User: The target is a DUF2218 domain-containing protein, possibly just one domain of it: MTNPTTTSAAASVPTSHGSRYLQQLCKHWAHNLKVEFTADHGTVTFPKDARGADFPGDAVATFDAAADALTVRIDASSPEQLEALKGAVARHLDRFAFREAPLAFDWR

The starting design is a 68-residue minibinder: QEYVSPRAEAIIDFLAENKRAFDEQAGGPVSDEFLREIYREMLLGDYGFSEEEARRIFRVYLERVRAQ

In silico complex, binder last:
Amino acid sequence: MTNPTTTSAAASVPTSHGSRYLQQLCKHWAHNLKVEFTADHGTVTFPKDARGADFPGDAVATFDAAADALTVRIDASSPEQLEALKGAVARHLDRFAFREAPLAFDWR
Amino acid sequence: QEYVSPRAEAIIDFLAENKRAFDEQAGGPVSDEFLREIYREMLLGDYGFSEEEARRIFRVYLERVRAQ
């Protein structure tokens, strides 16, 4: 193995309820995943073999809540893992934020 | 009374807490059918329960929230 491929993306989601969504999401994922969080910061680790996958490595989603935005960053092991996690994060946040969904994810 | 595992007990507590959060967001009680679809995806997809176990967990959840 010469160089691992690492792909990252981030989005700043406009919302005044970022802390609420962060905590709901982290509590949900803590039942199955490695999660650490506070009211305004959280990390969720996705194993490379999650849901029967075979990715090159683990991924981490990082959430930061401010008064007017929820920031999401994904550090993945491959482009395929990154795209899958963008979808999973967006779907779950839209469920918890059902009154203002769909949330505006401008991934960059 | 239906048996559920200690793990399922913790998940039911979260589902009840989450319903209260949804009701607050909606300004009134959300329907059981709205939650059934969301909770089914969590139970089957994220938590890895079988179809039969997911239905049992949702039934126990409903009994508990309705008893209040």

What is the site like?

Model: It is mostly helical, with adjoining loops. The target offers rings, including His28, His31, Phe96 and Phe98, beside positively charged Lys27 and Arg95. The binder's first and second helices lie against it. All structures and binding effects here are computed, not measured.

User: Would alanine in place of the binder's Phe22 be a gain or a loss for binding?

Model: A large predicted loss. Phe22, on the first helix, rests against target Phe96 and Phe98. Alanine lacks the ring that probably anchors it there, and the design has no reliable bound position.

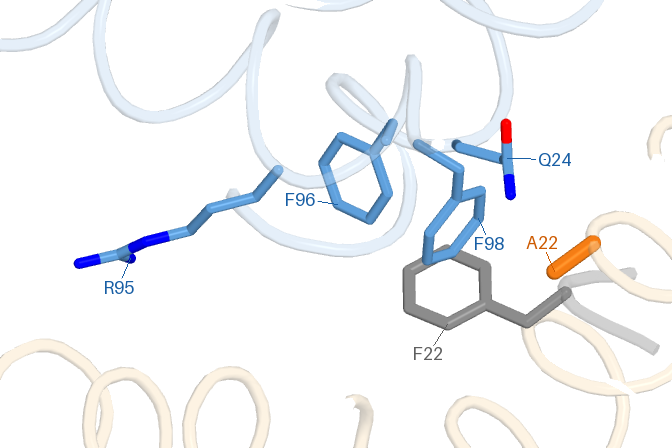
Alanine (orange) in place of Phe22 (gray), with target Phe96 and Phe98 among the residues in blue. The close-ups each come from a single predicted structure, whose polar contacts are dashed; a bond that most other predictions lack is treated as absent in the text.

User: How does leucine in place of Phe34 stack up against the baseline, still the starting design?

Model: Behind it in predicted binding. Phe34 reaches from the second helix to target Phe98, whereas leucine makes no lasting contact. It is hydrophobic too, but perhaps too short.

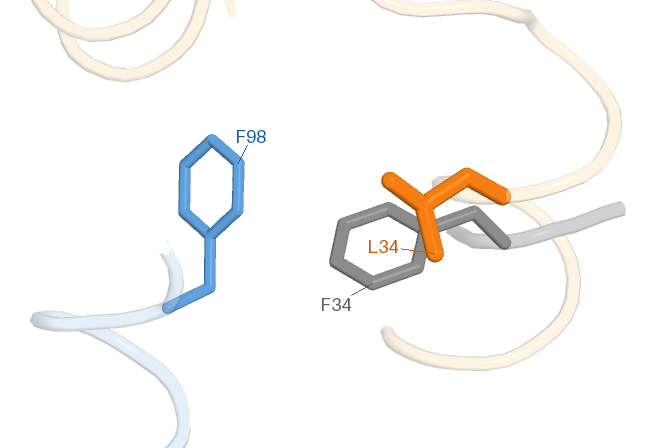
Leucine in place of Phe34, with target Phe98.

User: What does lysine in place of Asn18 do to affinity?

Model: It is expected to lower it sharply. Asn18, on the first helix, hydrogen-bonds to target Gln24. With lysine, the binder's placement becomes uncertain. A long, positive side chain may fit poorly at this already basic site.

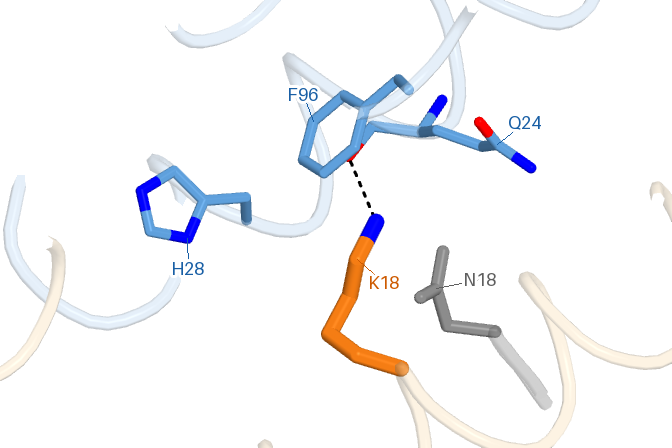
Lysine in place of Asn18, with target Gln24, His28 and Phe96.

User: Do arginine in place of Ile11, aspartate in place of Glu41 and leucine in place of Asp46 strengthen or weaken the complex?

Model: They greatly weaken the modelled complex. Ile11, on the first helix, lies against target His31. On the second, Glu41 forms a salt bridge with target Arg95, and Asp46 hydrogen-bonds to target His28 and His92. No convincing arrangement remains, and the blame cannot be divided among the mutations.

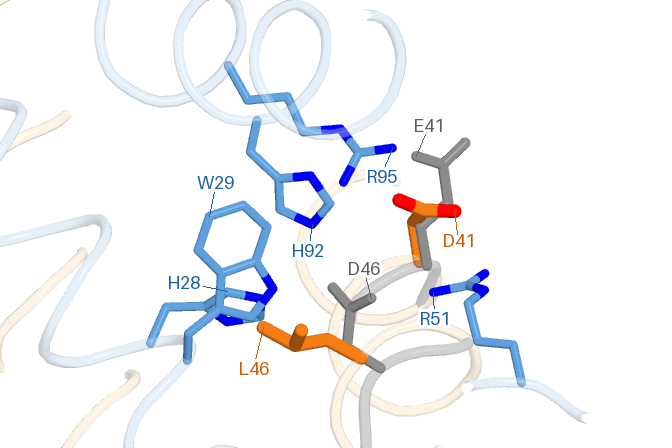
Leucine in place of Asp46 and aspartate in place of Glu41, overlaid on the earlier pose, with target His28, His92 and Arg95.

User: Would valine in place of Phe22 be a gain or a loss?

Model: A heavy loss in predicted binding, with no dependable placement. Valine is hydrophobic, but probably cannot span target Phe96 and Phe98 as the ring does.

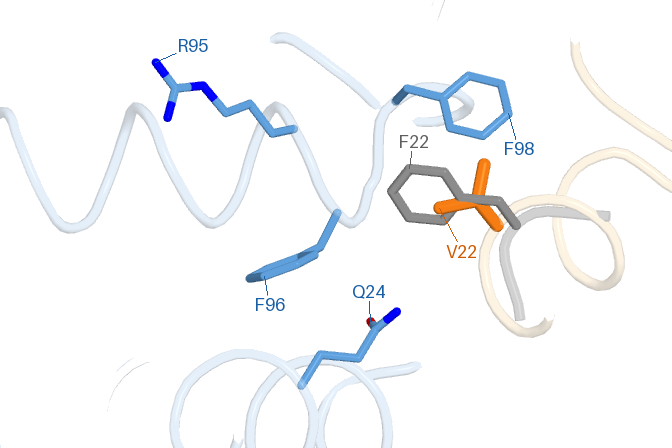
Valine in place of Phe22, with target Phe96 and Phe98.

User: How does glutamine in place of Phe22 compare with the baseline?

Model: Far behind in computed binding. Glutamine still touches target Phe98 and hydrogen-bonds to the backbone of target Arg95, but loses Phe96. Binder Gln25 also shifts from target Phe96 and Phe98 toward His17 and Tyr21. Together with alanine and valine, this suggests that position 22 needs a broad aromatic surface.

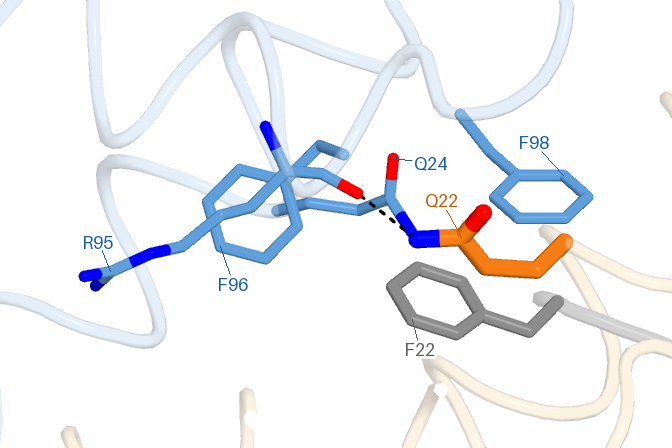
Glutamine in place of Phe22, with target Arg95, Phe96 and Phe98.

User: What does glutamine in place of Asp46 do to affinity?

Model: It lowers predicted affinity steeply, leaving the bound position unresolved. Aspartate's hydrogen bonds to target His28 and His92 may depend on its short reach and negative charge, and glutamine changes both.

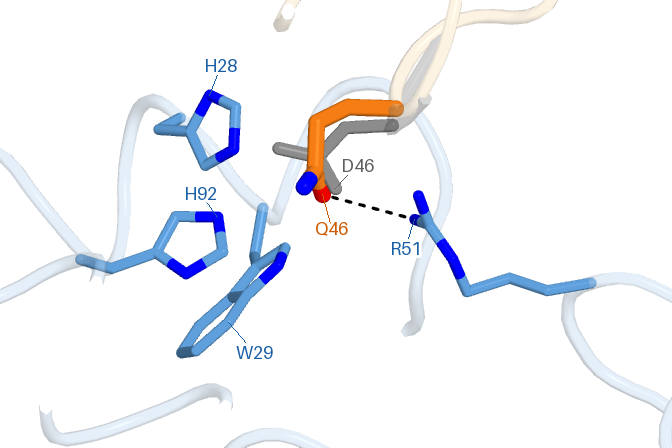
Glutamine in place of Asp46, with target His28, Arg51 and His92.

User: Do histidine in place of Phe14, leucine in place of Glu17 and histidine in place of Ile38 strengthen or weaken the complex?

Model: They are predicted to weaken it severely. On the first helix, Phe14 nestles against target Lys27, His28 and Phe96, while Glu17 pairs with the charge of Lys27. Ile38, on the second, only grazes target Arg95. The design finds no clear seat, perhaps through lost hydrophobic surface and charge pairing, though neither cause is isolated.

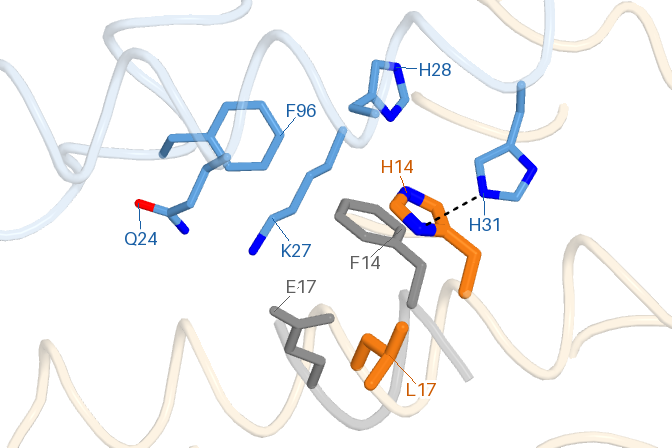
Histidine in place of Phe14 and leucine in place of Glu17, with target Lys27, His28 and Phe96.

User: Would histidine in place of Ala21 be a gain or a loss?

Model: A predicted gain in binding. Ala21, on the first helix, scarcely reaches target Gln24, while histidine sits against it, plausibly filling spare room with a ring suited to a polar neighbour. This design becomes the baseline.

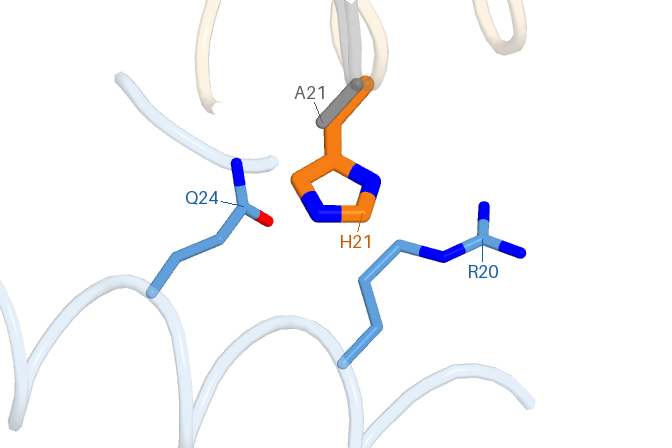
Histidine in place of Ala21, with target Arg20 and Gln24.

User: How does a design with isoleucine in place of both Phe22 and Ala26, plus glutamate in place of Tyr47, stack up?

Model: Far behind the baseline in predicted binding. There, Phe22 contacts target Arg95, Phe96 and Phe98, and Ala26 brushes the target's loop at Phe98 and Arg99. Tyr47, on the second helix, lies against target His28 and His31 and hydrogen-bonds to the former. The new design has no trustworthy placement. Losing Phe22 is a likely contributor, but the other mutations could matter too.

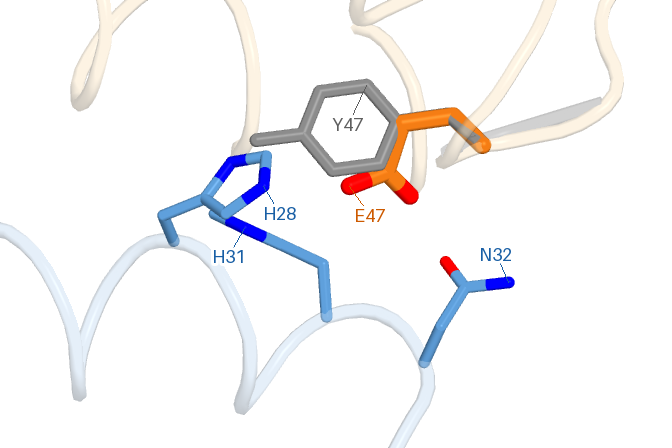
Glutamate in place of Tyr47, overlaid on the earlier pose, with target His28, His31 and Asn32.

User: What does tryptophan in place of the binder's Glu24 do to affinity?

Model: It raises predicted affinity. Glu24, on the first helix, hardly meets target Arg20, whereas tryptophan lies against both Arg20 and target His17. Its broad ring probably suits their flat side-chain groups. Binder His21 also gains contact with target Tyr21 and a hydrogen bond to the Phe96 backbone, and binder Glu17 gains one to target Gln24. Trp24 joins His21 in the baseline.

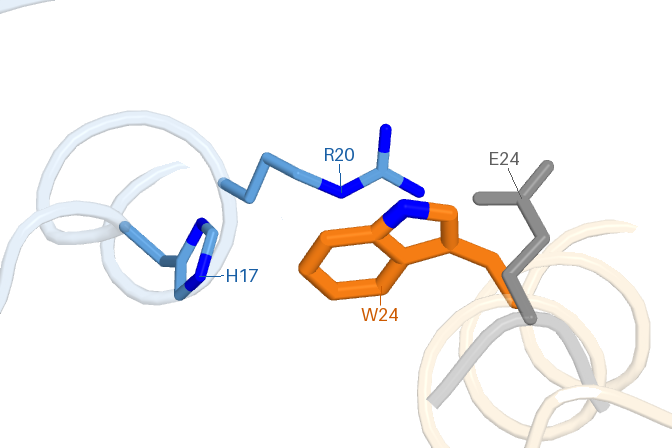
Tryptophan in place of Glu24, with target His17 and Arg20.

User: Do asparagine in place of Arg7 and leucine in place of both Glu17 and Ala26 strengthen or weaken the complex?

Model: They weaken the predicted complex substantially. All lie on the first helix. Position 7 loses its hydrogen bond to target Asn32 and merely skims His31. Leu17 still touches target Lys27, but without the salt bridge or the hydrogen bond to Gln24. Position 26 loses its backbone hydrogen bond to target Arg99. Any of these polar losses could contribute.

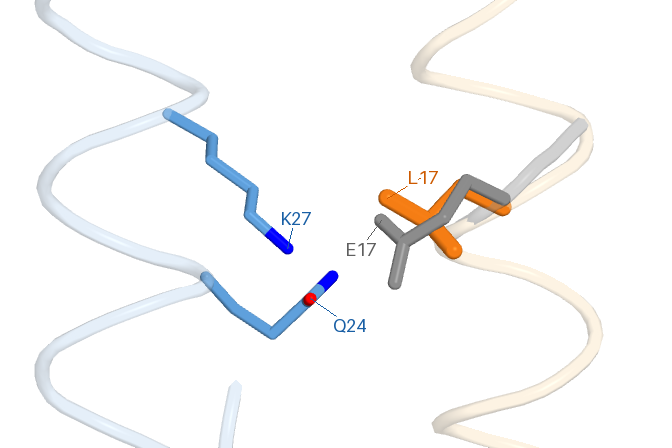
Leucine in place of Glu17, with target Gln24 and Lys27.

User: Would aspartate in place of Asn18 be a gain or a loss?

Model: A large loss in computed binding. In this baseline Asn18 only brushes target Gln24 and Phe96; aspartate hydrogen-bonds to the first and presses against the second, so its own contacts don't explain the result. Elsewhere, binder Glu17 loses its bond to Gln24, and binder Met42 loses Phe96. Since lysine also fares badly, position 18 may tolerate neither charge.

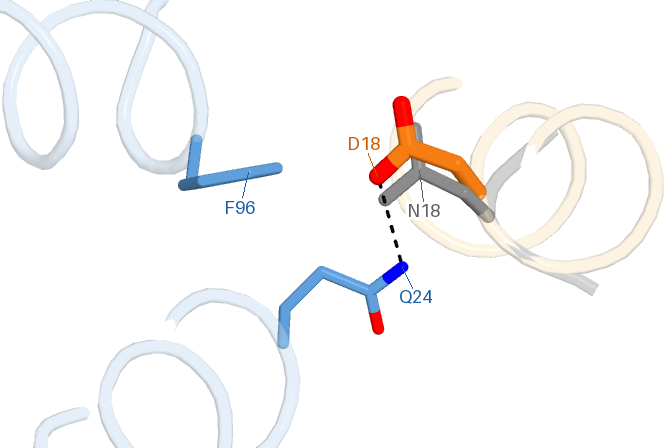
Aspartate in place of Asn18, with target Gln24 and Phe96.

User: How does tryptophan in place of Met42 compare with the baseline?

Model: Far behind in predicted binding. Both side chains reach from the second helix to target His28 and Phe96. Binder Glu17 loses its hydrogen bond to target Gln24, but the contacts offer little explanation for so large a drop.

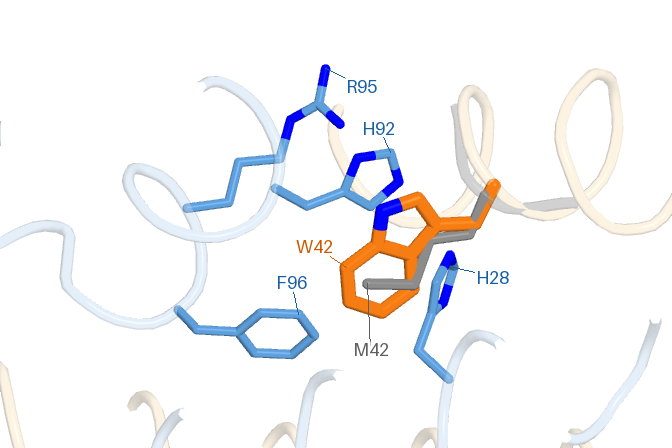
Tryptophan in place of Met42, with target His28 and Phe96.

User: What do threonine in place of Ile38, tryptophan in place of Met42 and glutamate in place of Gly45 do to affinity?

Model: Together they are expected to raise it. All sit on the second helix. Thr38 touches and hydrogen-bonds to target Arg95, which isoleucine only grazes. Glu45 keeps glycine's backbone hydrogen bond to target Arg51 and adds a salt bridge. Trp42 retains target His28 and Phe96. Among other shifts, binder Phe22 regains Arg95 and binder Phe14 loses Phe96.

Since Trp42 alone does badly, the new arginine contacts may compensate for it, or its altered neighbours may accommodate it better. All three mutations enter the baseline.

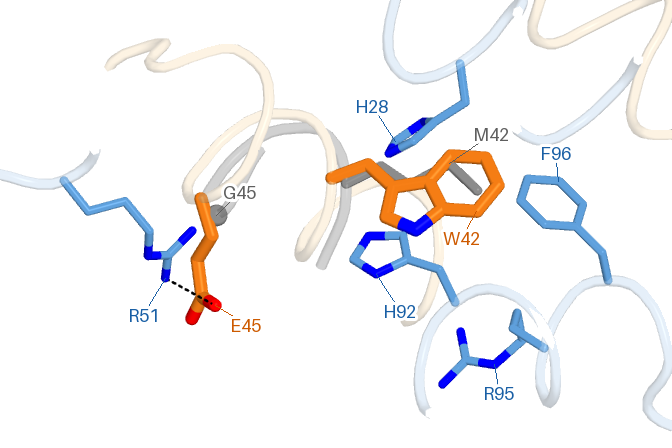
Tryptophan in place of Met42 and glutamate in place of Gly45, with target His28, Arg51 and Phe96.

User: Do tyrosine in place of Ile11, serine in place of Trp42 and glutamate in place of Asp46 strengthen or weaken the complex?

Model: They greatly weaken it in the prediction, and no settled arrangement emerges. Tyrosine may crowd target His31, where Ile11 rests, and serine offers little to cover target His28 and Phe96. Glutamate keeps the charge of Asp46 but may overreach its target partners, His28, His92 and now Arg51. These effects cannot be separated, and the baseline stands.

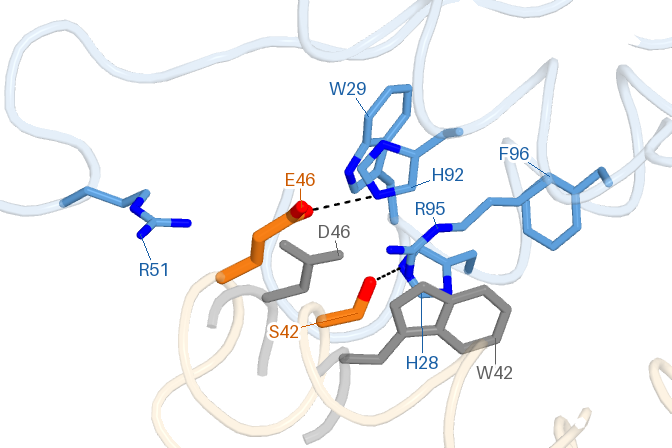
Glutamate in place of Asp46 and serine in place of Trp42, with target His28, Arg51, His92 and Phe96.

User: Which design is best overall?

Model: The one carrying His21, Trp24, Thr38, Trp42 and Glu45: QEYVSPRAEAIIDFLAENKRHFDWQAGGPVSDEFLRETYREWLLEDYGFSEEEARRIFRVYLERVRAQ

It is predicted to bind far better than the starting design, with a confidently modelled interface.

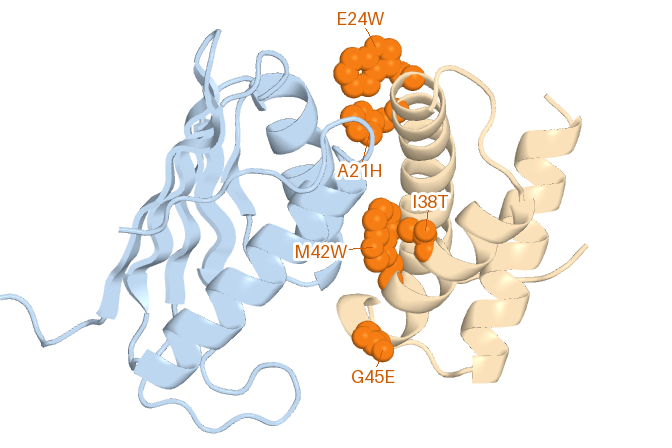
The whole final complex, with the target pale blue, the binder pale orange and side chains that differ from the start as orange spheres.

User: What does this target want from a binder?

Model: The predictions favor aromatic rings at binder positions 22 and 34, facing the target's Phe96 and Phe98 patch, with aspartate at 46 for target His28 and His92, and neutral asparagine at 18. They reward histidine at 21 against target Gln24 and tryptophan at 24 against target His17 and Arg20. Binder Thr38, Trp42 and Glu45 are favored as a set, spanning target Arg95 to Arg51. Binder Arg7, Ile11, Phe14, Glu17, Glu41 and Tyr47 also carry the modelled interface, though their individual importance is untested.

The predictions argue against smaller or polar replacements for Phe22, leucine at 34, either charge at 18, glutamine at 46, and tryptophan at 42 without its accompanying mutations.